# Shaping a minibinder against CbiX

A helical histidine stood out at one end of a binding site otherwise made largely of hydrophobic and acidic side chains. It belonged to the target, the cobalamin biosynthesis protein CbiX from Clostridia, possibly represented here by a single domain.

Target sequence: MSKALIIISHGSRSQDAVAAFTEIVDLVREKGEFDQVAGAHMEHSKPSIPQAIEQVAQTGAQEIVFVPYFLYEGIHIKEDIPHLLDEISRDYPDIRFKLAKPIGVEPVLAGILVDRAKAVE

Starting minibinder, 74 residues: GREEARRVIRENQALLVELYRQLAVVSGQRERNRAGATPPSAEVRVASASEFVSLRYQIAIALDAIDEAREVLQ

Modelled complex:
């Protein structure tokens, strides 16, 4: 079964922010756990979520897992993602869409913050 | 303050009326495209879905802005 991972960003007009997100997507791809890994943006940058879905669909993906790459956001944005994906899934009846939980309260993030704080001279 | 919060609510409520109107148009077009004898091209499919996503995202932002402003008025 061909499985794809799409990592979802809010999007940004900042080229530096987009580049940082792209680096994260590349690091995830390097783990080799999915047949395809792509980034997608809700606004401002390409590919959009539908563009990323179409790209992985054209390569024969049978399942797409979506992971929101948000540290925090308003409740309406968080709650709407399943509805967005459900509507788009109607265009791809042969592909199973699965939505993972967004990044939230994570012990590893606390460790990263402490490491960064300790690195200040 | 409280007056800015009331302004944010009024402005975003007006914006939501227009965004929902546009969303209904896009949603109807997507349903008609699915019902047609010929499937839409990938380009048309992606463009209409992108417009749908953008409208829903803008609606969510407006709703979050209203919720935040209402907390100020509490």
């Amino acid at each position: 079964m061909s499985k794809a991972l799409i990592i979802i960003s809010h999007g940004s007009r900042s080229q530096d922010a987009v580049a940082a997100f792209t680096e994260i997507v590349d690091l995830v791809r390097e783990k080799g756990e999915f047949d395809q890994v792509a980034g997608a943006h809700m606004e401002h940058s390409k590919p959009s979520i539908p563009q990323a879905i179409e790209q992985v669909a054209q390569t024969g993906a049978q399942e797409i897992v979506f992971v929101p790459y948000f540290l925090y956001e308003g409740i309406h944005i968080k709650e709407d993602i399943p509805h967005l994906l459900d509507e788009i899934s109607r265009d791809y009846p042969d592909i199973r869409f699965k939505l993972a939980k967004p990044i939230g309260v994570e012990p590893v993030l606390a460790g990263i913050l402490v490491d960064r704080a300790k690195a200040v001279e | 303050g409280r007056e800015e919060a009331r302004r944010v609510i009024r402005e975003n409520q007006a914006l939501l009326v227009e965004l929902y109107r546009q969303l209904a148009v896009v949603s109807g077009q997507r349903e008609r495209n699915r019902a047609g004898a010929t499937p839409p091209s990938a380009e048309v499919r992606v463009a209409s879905a992108s417009e749908f996503v953008s409208l829903r995202y803008q609606i969510a932002i407006a709703l979050d802005a209203i919720d935040e402003a209402r907390e100020v008025l509490q």

All structures and binding effects were computed, and none was tested experimentally.

The binder's second helix lay along the site, reaching that histidine, target His76, while its first helix offered arginines to target Glu87 and Asp91. Each mutant carried replacements in the binder and was compared with the parent sequence, the best design up to that point.

## 1. p.Ala42Asn and p.Val53Lys

Predicted binding verdict, p.Ala42Asn and p.Val53Lys in the binder: much worsened. No reliable pose emerged. Binder Ala42 had only grazed target Glu54, but Val53 had nestled against target Pro50, Leu84 and Ile88, where burying a lysine's charge was probably costly.

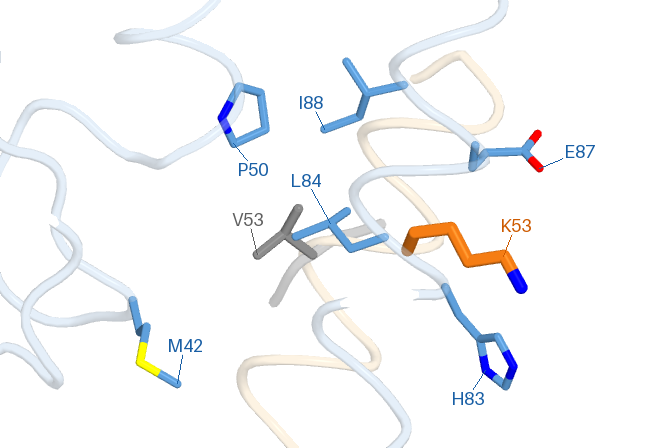
Binder p.Val53Lys near target Pro50, Leu84 and Ile88, with the old side chain gray, the new one orange and target residues blue. Dashes in these pictures mark polar contacts in a single prediction; a bond that most other predictions lack is treated as absent in the text.

## 2. p.Arg30His and p.Asp67Ser

When p.Arg30His and p.Asp67Ser were introduced into the parent sequence, predicted binding declined steeply. The model could not place the binder with confidence. Its Arg30 had formed salt bridges with target Glu87 and Asp91, and its Asp67 had hydrogen-bonded to target His76. Shorter, largely neutral side chains may have weakened both anchors.

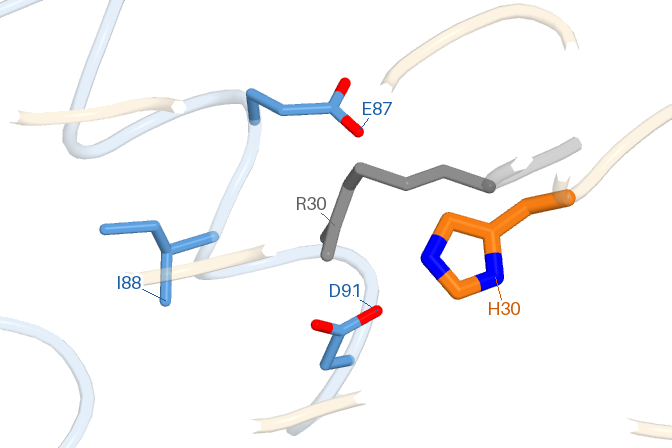
Binder p.Arg30His, overlaid on the parent pose, near target Glu87 and Asp91.

## 3. p.Phe52Tyr and p.Val53Gln

p.Phe52Tyr with p.Val53Gln: a better binder, by prediction. Binder Tyr52 kept phenylalanine's contacts with target Leu84 and Glu87. Gln53 still touched target Leu84, now leaned on Met42 and Ile49, and hydrogen-bonded to the backbone of His41, Met42 and Ile49. Its neutral amide could satisfy polar groups that valine could not, plausibly explaining the gain. Both replacements entered the parent sequence.

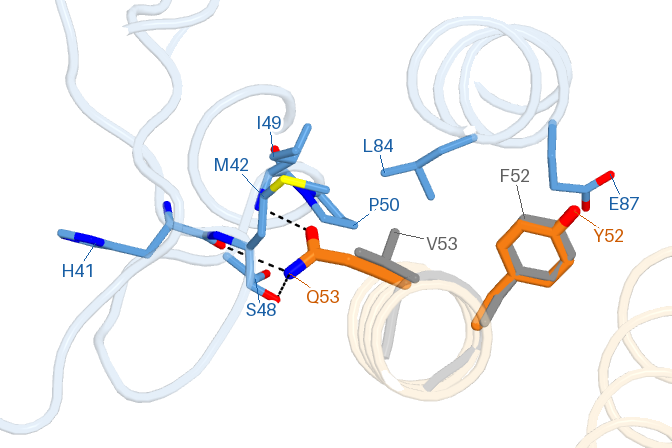
Binder p.Val53Gln and p.Phe52Tyr among target His41, Met42, Ile49, Leu84 and Glu87.

## 4. p.Val46Leu and p.Leu63Phe

The computed verdict for p.Val46Leu and p.Leu63Phe was that binding worsened. Binder Leu46 retained valine's contacts with target Pro50 and Glu54 but lost Gln51, while Phe63 simply rested on target His76 as leucine had. The extra bulk found no new partners.

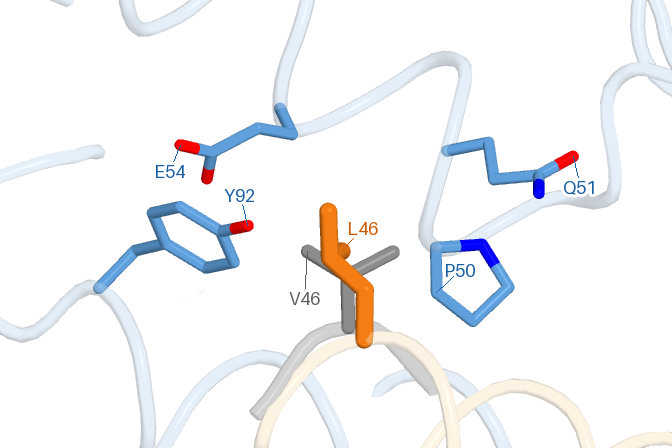
Binder p.Val46Leu beside target Pro50, Gln51 and Glu54.

## 5. p.Arg30Glu and p.Leu63Lys

With p.Arg30Glu and p.Leu63Lys in the parent sequence, modelled binding fell sharply. The complex had no trustworthy arrangement. Reversing the charge at binder position 30 likely turned attraction to target Glu87 and Asp91 into repulsion, and lysine removed the leucine that had covered target His76.

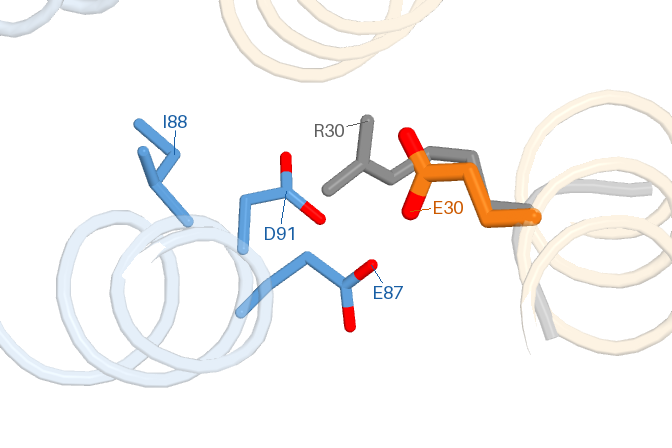
Binder p.Arg30Glu, overlaid on the parent pose, near target Glu87 and Asp91.

## 6. p.Val46His and p.Arg56Gly

p.Val46His with p.Arg56Gly: a far worse predicted binder. Its placement was uncertain. Binder Arg56 had lain against target Leu84 and formed a salt bridge with Asp80; glycine could do neither and tends to destabilize helices. Histidine may also have crowded valine's seat on target Pro50, Gln51 and Glu54.

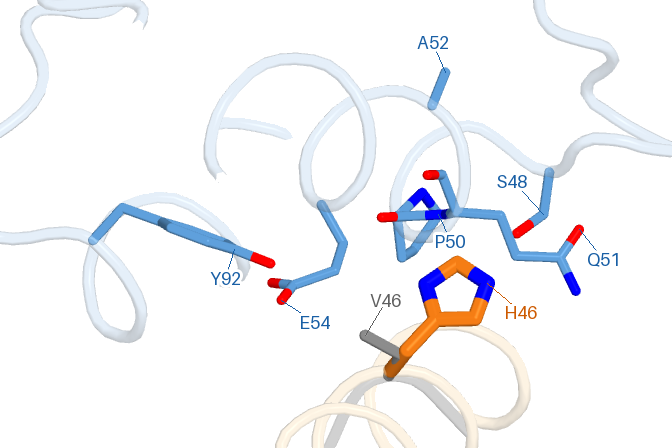
Binder p.Val46His, overlaid on the parent pose, near target Pro50, Gln51 and Glu54.

## 7. p.Ser50Thr, p.Tyr52Glu and p.Arg56Glu

Predicted verdict for p.Ser50Thr, p.Tyr52Glu and p.Arg56Glu: binding greatly worsened. No dependable pose remained. Threonine could in principle have preserved the hydrogen bond from binder Ser50 to target Ser48. The glutamates were likelier causes, replacing residues that had touched acidic target Glu87 and Asp80.

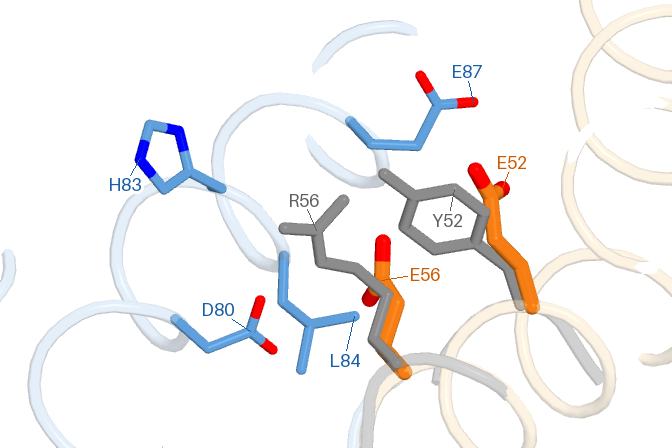
Binder p.Arg56Glu and p.Tyr52Glu, overlaid on the parent pose, near target Asp80, Leu84 and Glu87.

## 8. p.Arg34Glu and p.Leu63Gln

When p.Arg34Glu and p.Leu63Gln were introduced, expected binding dropped steeply. The binder's position was unresolved. Its Arg34 had paired with target Glu87 and Asp91 despite the nearby positive Arg90, so glutamate probably met more repulsion than attraction. Glutamine also offered target His76 a less hydrophobic neighbor.

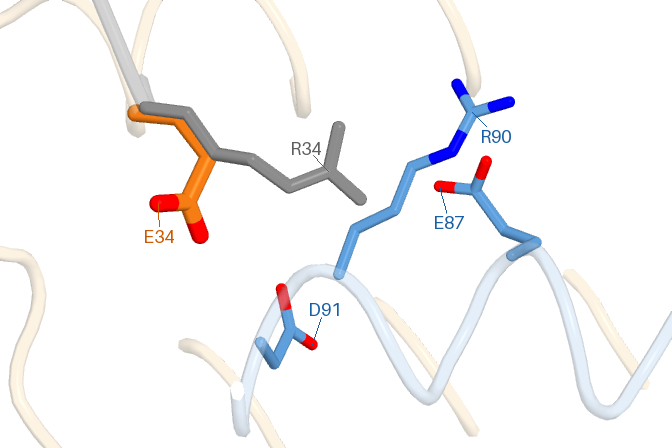
Binder p.Arg34Glu, overlaid on the parent pose, near target Glu87, Arg90 and Asp91.

## 9. p.Ala60Leu and p.Asp64Val

p.Ala60Leu with p.Asp64Val: a much worse binder in the model. Binder Ala60 had fitted against target His76 and Ile77, and Asp64 against Gly74 and His76. The pose shifted, leaving neither new residue in stable contact. Leucine may have been too large, or valine unsuited to the polar backbone nearby.

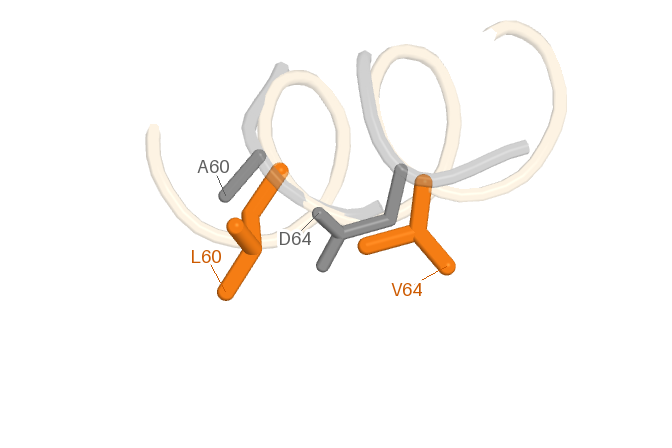
Binder p.Ala60Leu and p.Asp64Val, with the parent binder laid onto the mutant's pose.

## 10. p.Tyr52Asp and p.Ile61Met

For p.Tyr52Asp and p.Ile61Met, the predicted verdict was weaker binding. Binder Asp52 gave up the ring's packing on target Leu84 and Glu87 and brought a like charge near Glu87. Binder Met61 only brushed target Ile77, and Arg56 lost its salt bridge to target Asp80. New contacts from binder Tyr57 and Asp64 to target Ile77 apparently could not compensate.

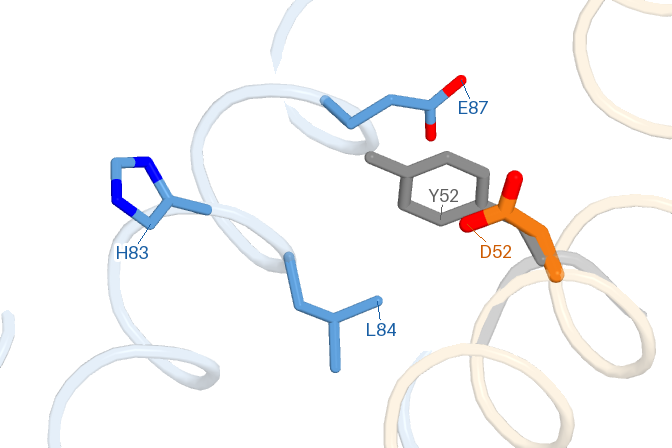
Binder p.Tyr52Asp near target His83, Leu84 and Glu87.

## 11. p.Tyr52Asn, p.Tyr57Val and p.Asp64Val

Once p.Tyr52Asn, p.Tyr57Val and p.Asp64Val were introduced, computed binding declined markedly. No convincing pose was found. The binder had lost one ring against target Leu84 and Glu87, another against Met42 and Glu43, and its aspartate beside His76, so no single cause could be assigned.

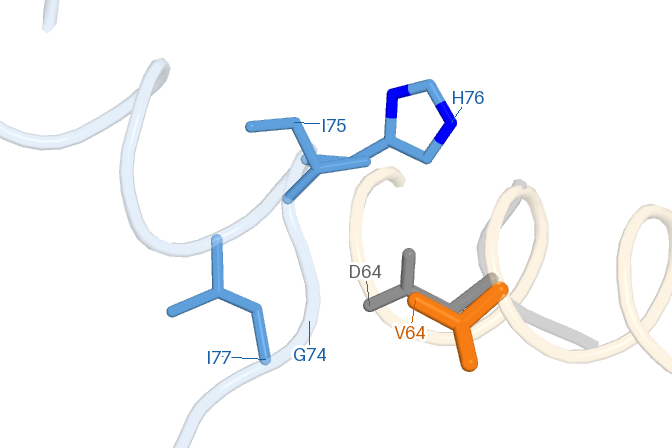
Binder p.Asp64Val, overlaid on the parent pose, near target Gly74, Ile75, His76 and Ile77.

## 12. p.Arg30His and p.Tyr52Gln

p.Arg30His with p.Tyr52Gln: a far poorer predicted binder. Neither new residue maintained contact with the target, so the salt bridges to Glu87 and Asp91 and the ring's packing on Leu84 disappeared. Binder Arg56 also let go of target Asp80, suggesting that the disturbance spread.

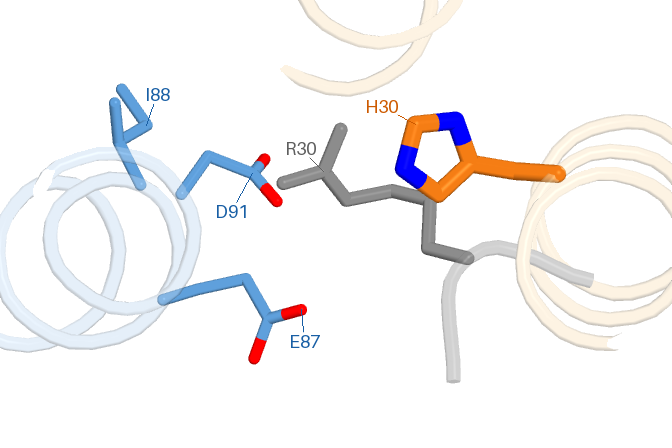
Binder p.Arg30His near target Glu87, Ile88 and Asp91.

## 13. p.Arg30Met, p.Val46Ile and p.Gln53Met

Modelled verdict for p.Arg30Met, p.Val46Ile and p.Gln53Met: binding much worsened. Binder Ile46 preserved valine's contacts, but Met30 merely skimmed target Glu87, without salt bridges. Met53 touched target Ile49, Pro50 and Leu84 yet lacked glutamine's backbone hydrogen bonds. Length without polar groups seemed insufficient.

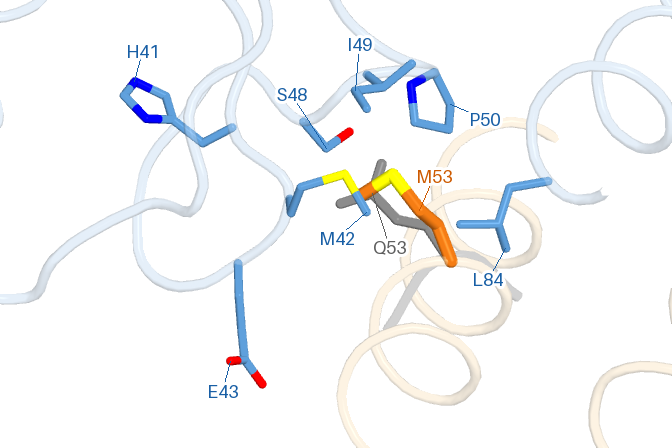
Binder p.Gln53Met among target His41, Met42, Ile49, Pro50 and Leu84.

## 14. p.Gln53Val and p.Ala60Ser

When p.Gln53Val and p.Ala60Ser were introduced, predicted binding declined. Binder Val53 returned to target Pro50, Leu84 and Ile88, surrendering the backbone hydrogen bonds. Ser60 kept alanine's contacts and added a hydrogen bond to the target His76 backbone, while Tyr57 gained target His10 and Ile77. The decline despite these gains supported glutamine's value, although serine could have contributed.

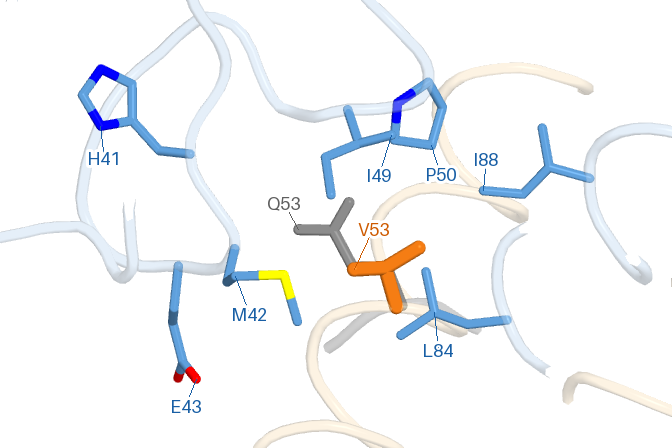
Binder p.Gln53Val among target Met42, Ile49, Pro50, Leu84 and Ile88.

## 15. p.Ser50Asn and p.Tyr57Leu

p.Ser50Asn with p.Tyr57Leu: a better predicted binder. Binder Asn50 retained the hydrogen bond to target Ser48 and added packing on Pro50. Leu57 kept target Met42 and Glu43 and also reached Ile77, perhaps fitting that largely hydrophobic patch more snugly. Elsewhere, binder Arg30, Ala42 and Arg45 gained contact with target Glu87, Glu54 and Tyr92, respectively. Both replacements were carried forward.

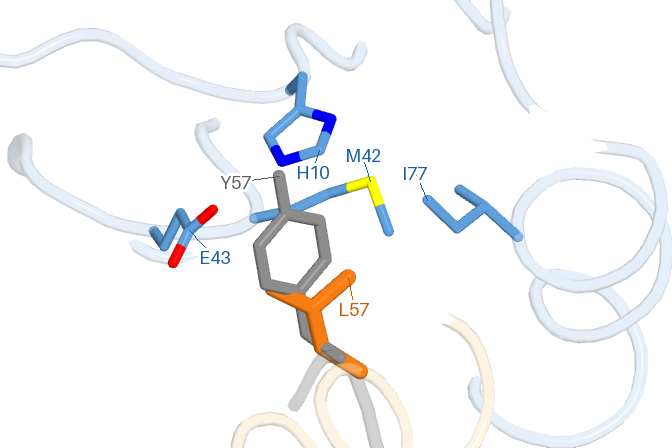
Binder p.Tyr57Leu among target His10, Met42, Glu43 and Ile77.

## 16. p.Tyr20Arg, p.Ala42Ile and p.Ile61Thr

Computed verdict for p.Tyr20Arg, p.Ala42Ile and p.Ile61Thr: binding improved. Binder position 20 stayed out of steady contact, position 42 still rested on target Glu54, and position 61 still grazed target Ile77. Binder Arg56 gained packing on target Leu84, but the contacts did not clearly explain the result. All three replacements joined the parent sequence.

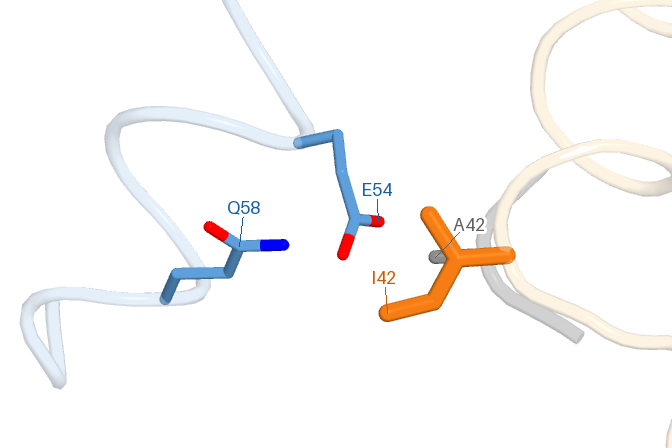
Binder p.Ala42Ile beside target Glu54 and Gln58.

## 17. p.Arg45Gly and p.Arg56Lys

With p.Arg45Gly and p.Arg56Lys introduced, expected binding fell greatly. The pose could no longer be trusted. Glycine erased the salt bridge from binder Arg45 to target Glu54 and its packing on Asp91. Lysine kept the charge at position 56, but may have engaged target Asp80 and Leu84 less well than arginine's broad, flat tip.

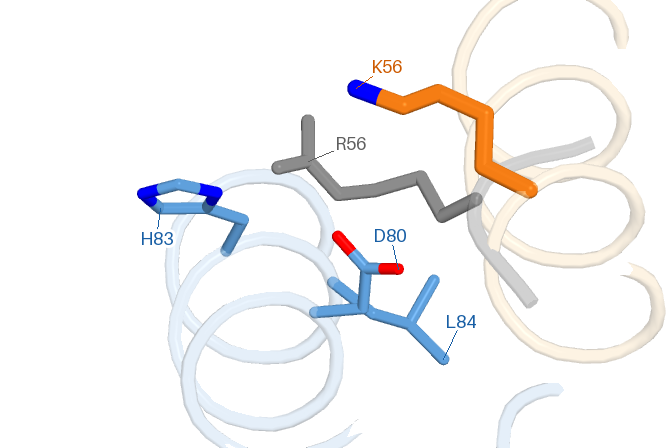
Binder p.Arg56Lys near target Asp80, His83 and Leu84.

## What the target wanted

Mutant 16 was the best design, with a confidently modelled interface and far better predicted binding than the start. It carried p.Tyr20Arg, p.Ala42Ile, p.Ser50Asn, p.Phe52Tyr, p.Val53Gln, p.Tyr57Leu and p.Ile61Thr.

Final sequence: GREEARRVIRENQALLVELRRQLAVVSGQRERNRAGATPPSIEVRVASANEYQSLRLQIATALDAIDEAREVLQ

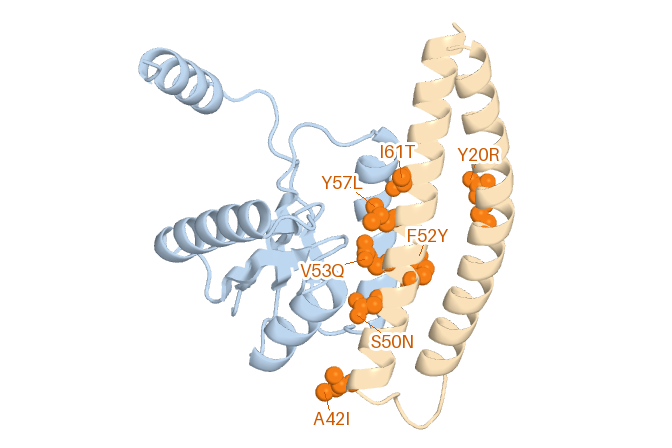
The final complex, with the target pale blue, the binder pale orange and side chains differing from the start as orange spheres.

Because replacements always came in groups, individual preferences remained inferences. The predictions favored arginines facing the target's acids: binder Arg30 and Arg34 toward Glu87 and Asp91, Arg45 toward Glu54, and Arg56 toward Asp80.

In the center, they favored an aromatic ring at binder position 52 over target Leu84, and a neutral amide at 53, which in the final model hydrogen-bonded to the target Met42 backbone. Binder Val46 and Asn50 covered target Pro50, with Asn50 also bonding to Ser48, while Leu57 spanned target Met42 and Ile77. Around target His76, the favored arrangement was a small residue at binder position 60, leucine at 63, and hydrogen-bonding aspartates at 64 and 67.

The predictions argued against removing those arginines, placing acids opposite the target's acids, losing the ring at 52, putting lysine or purely hydrophobic side chains at 53, and adding bulk beside target His76.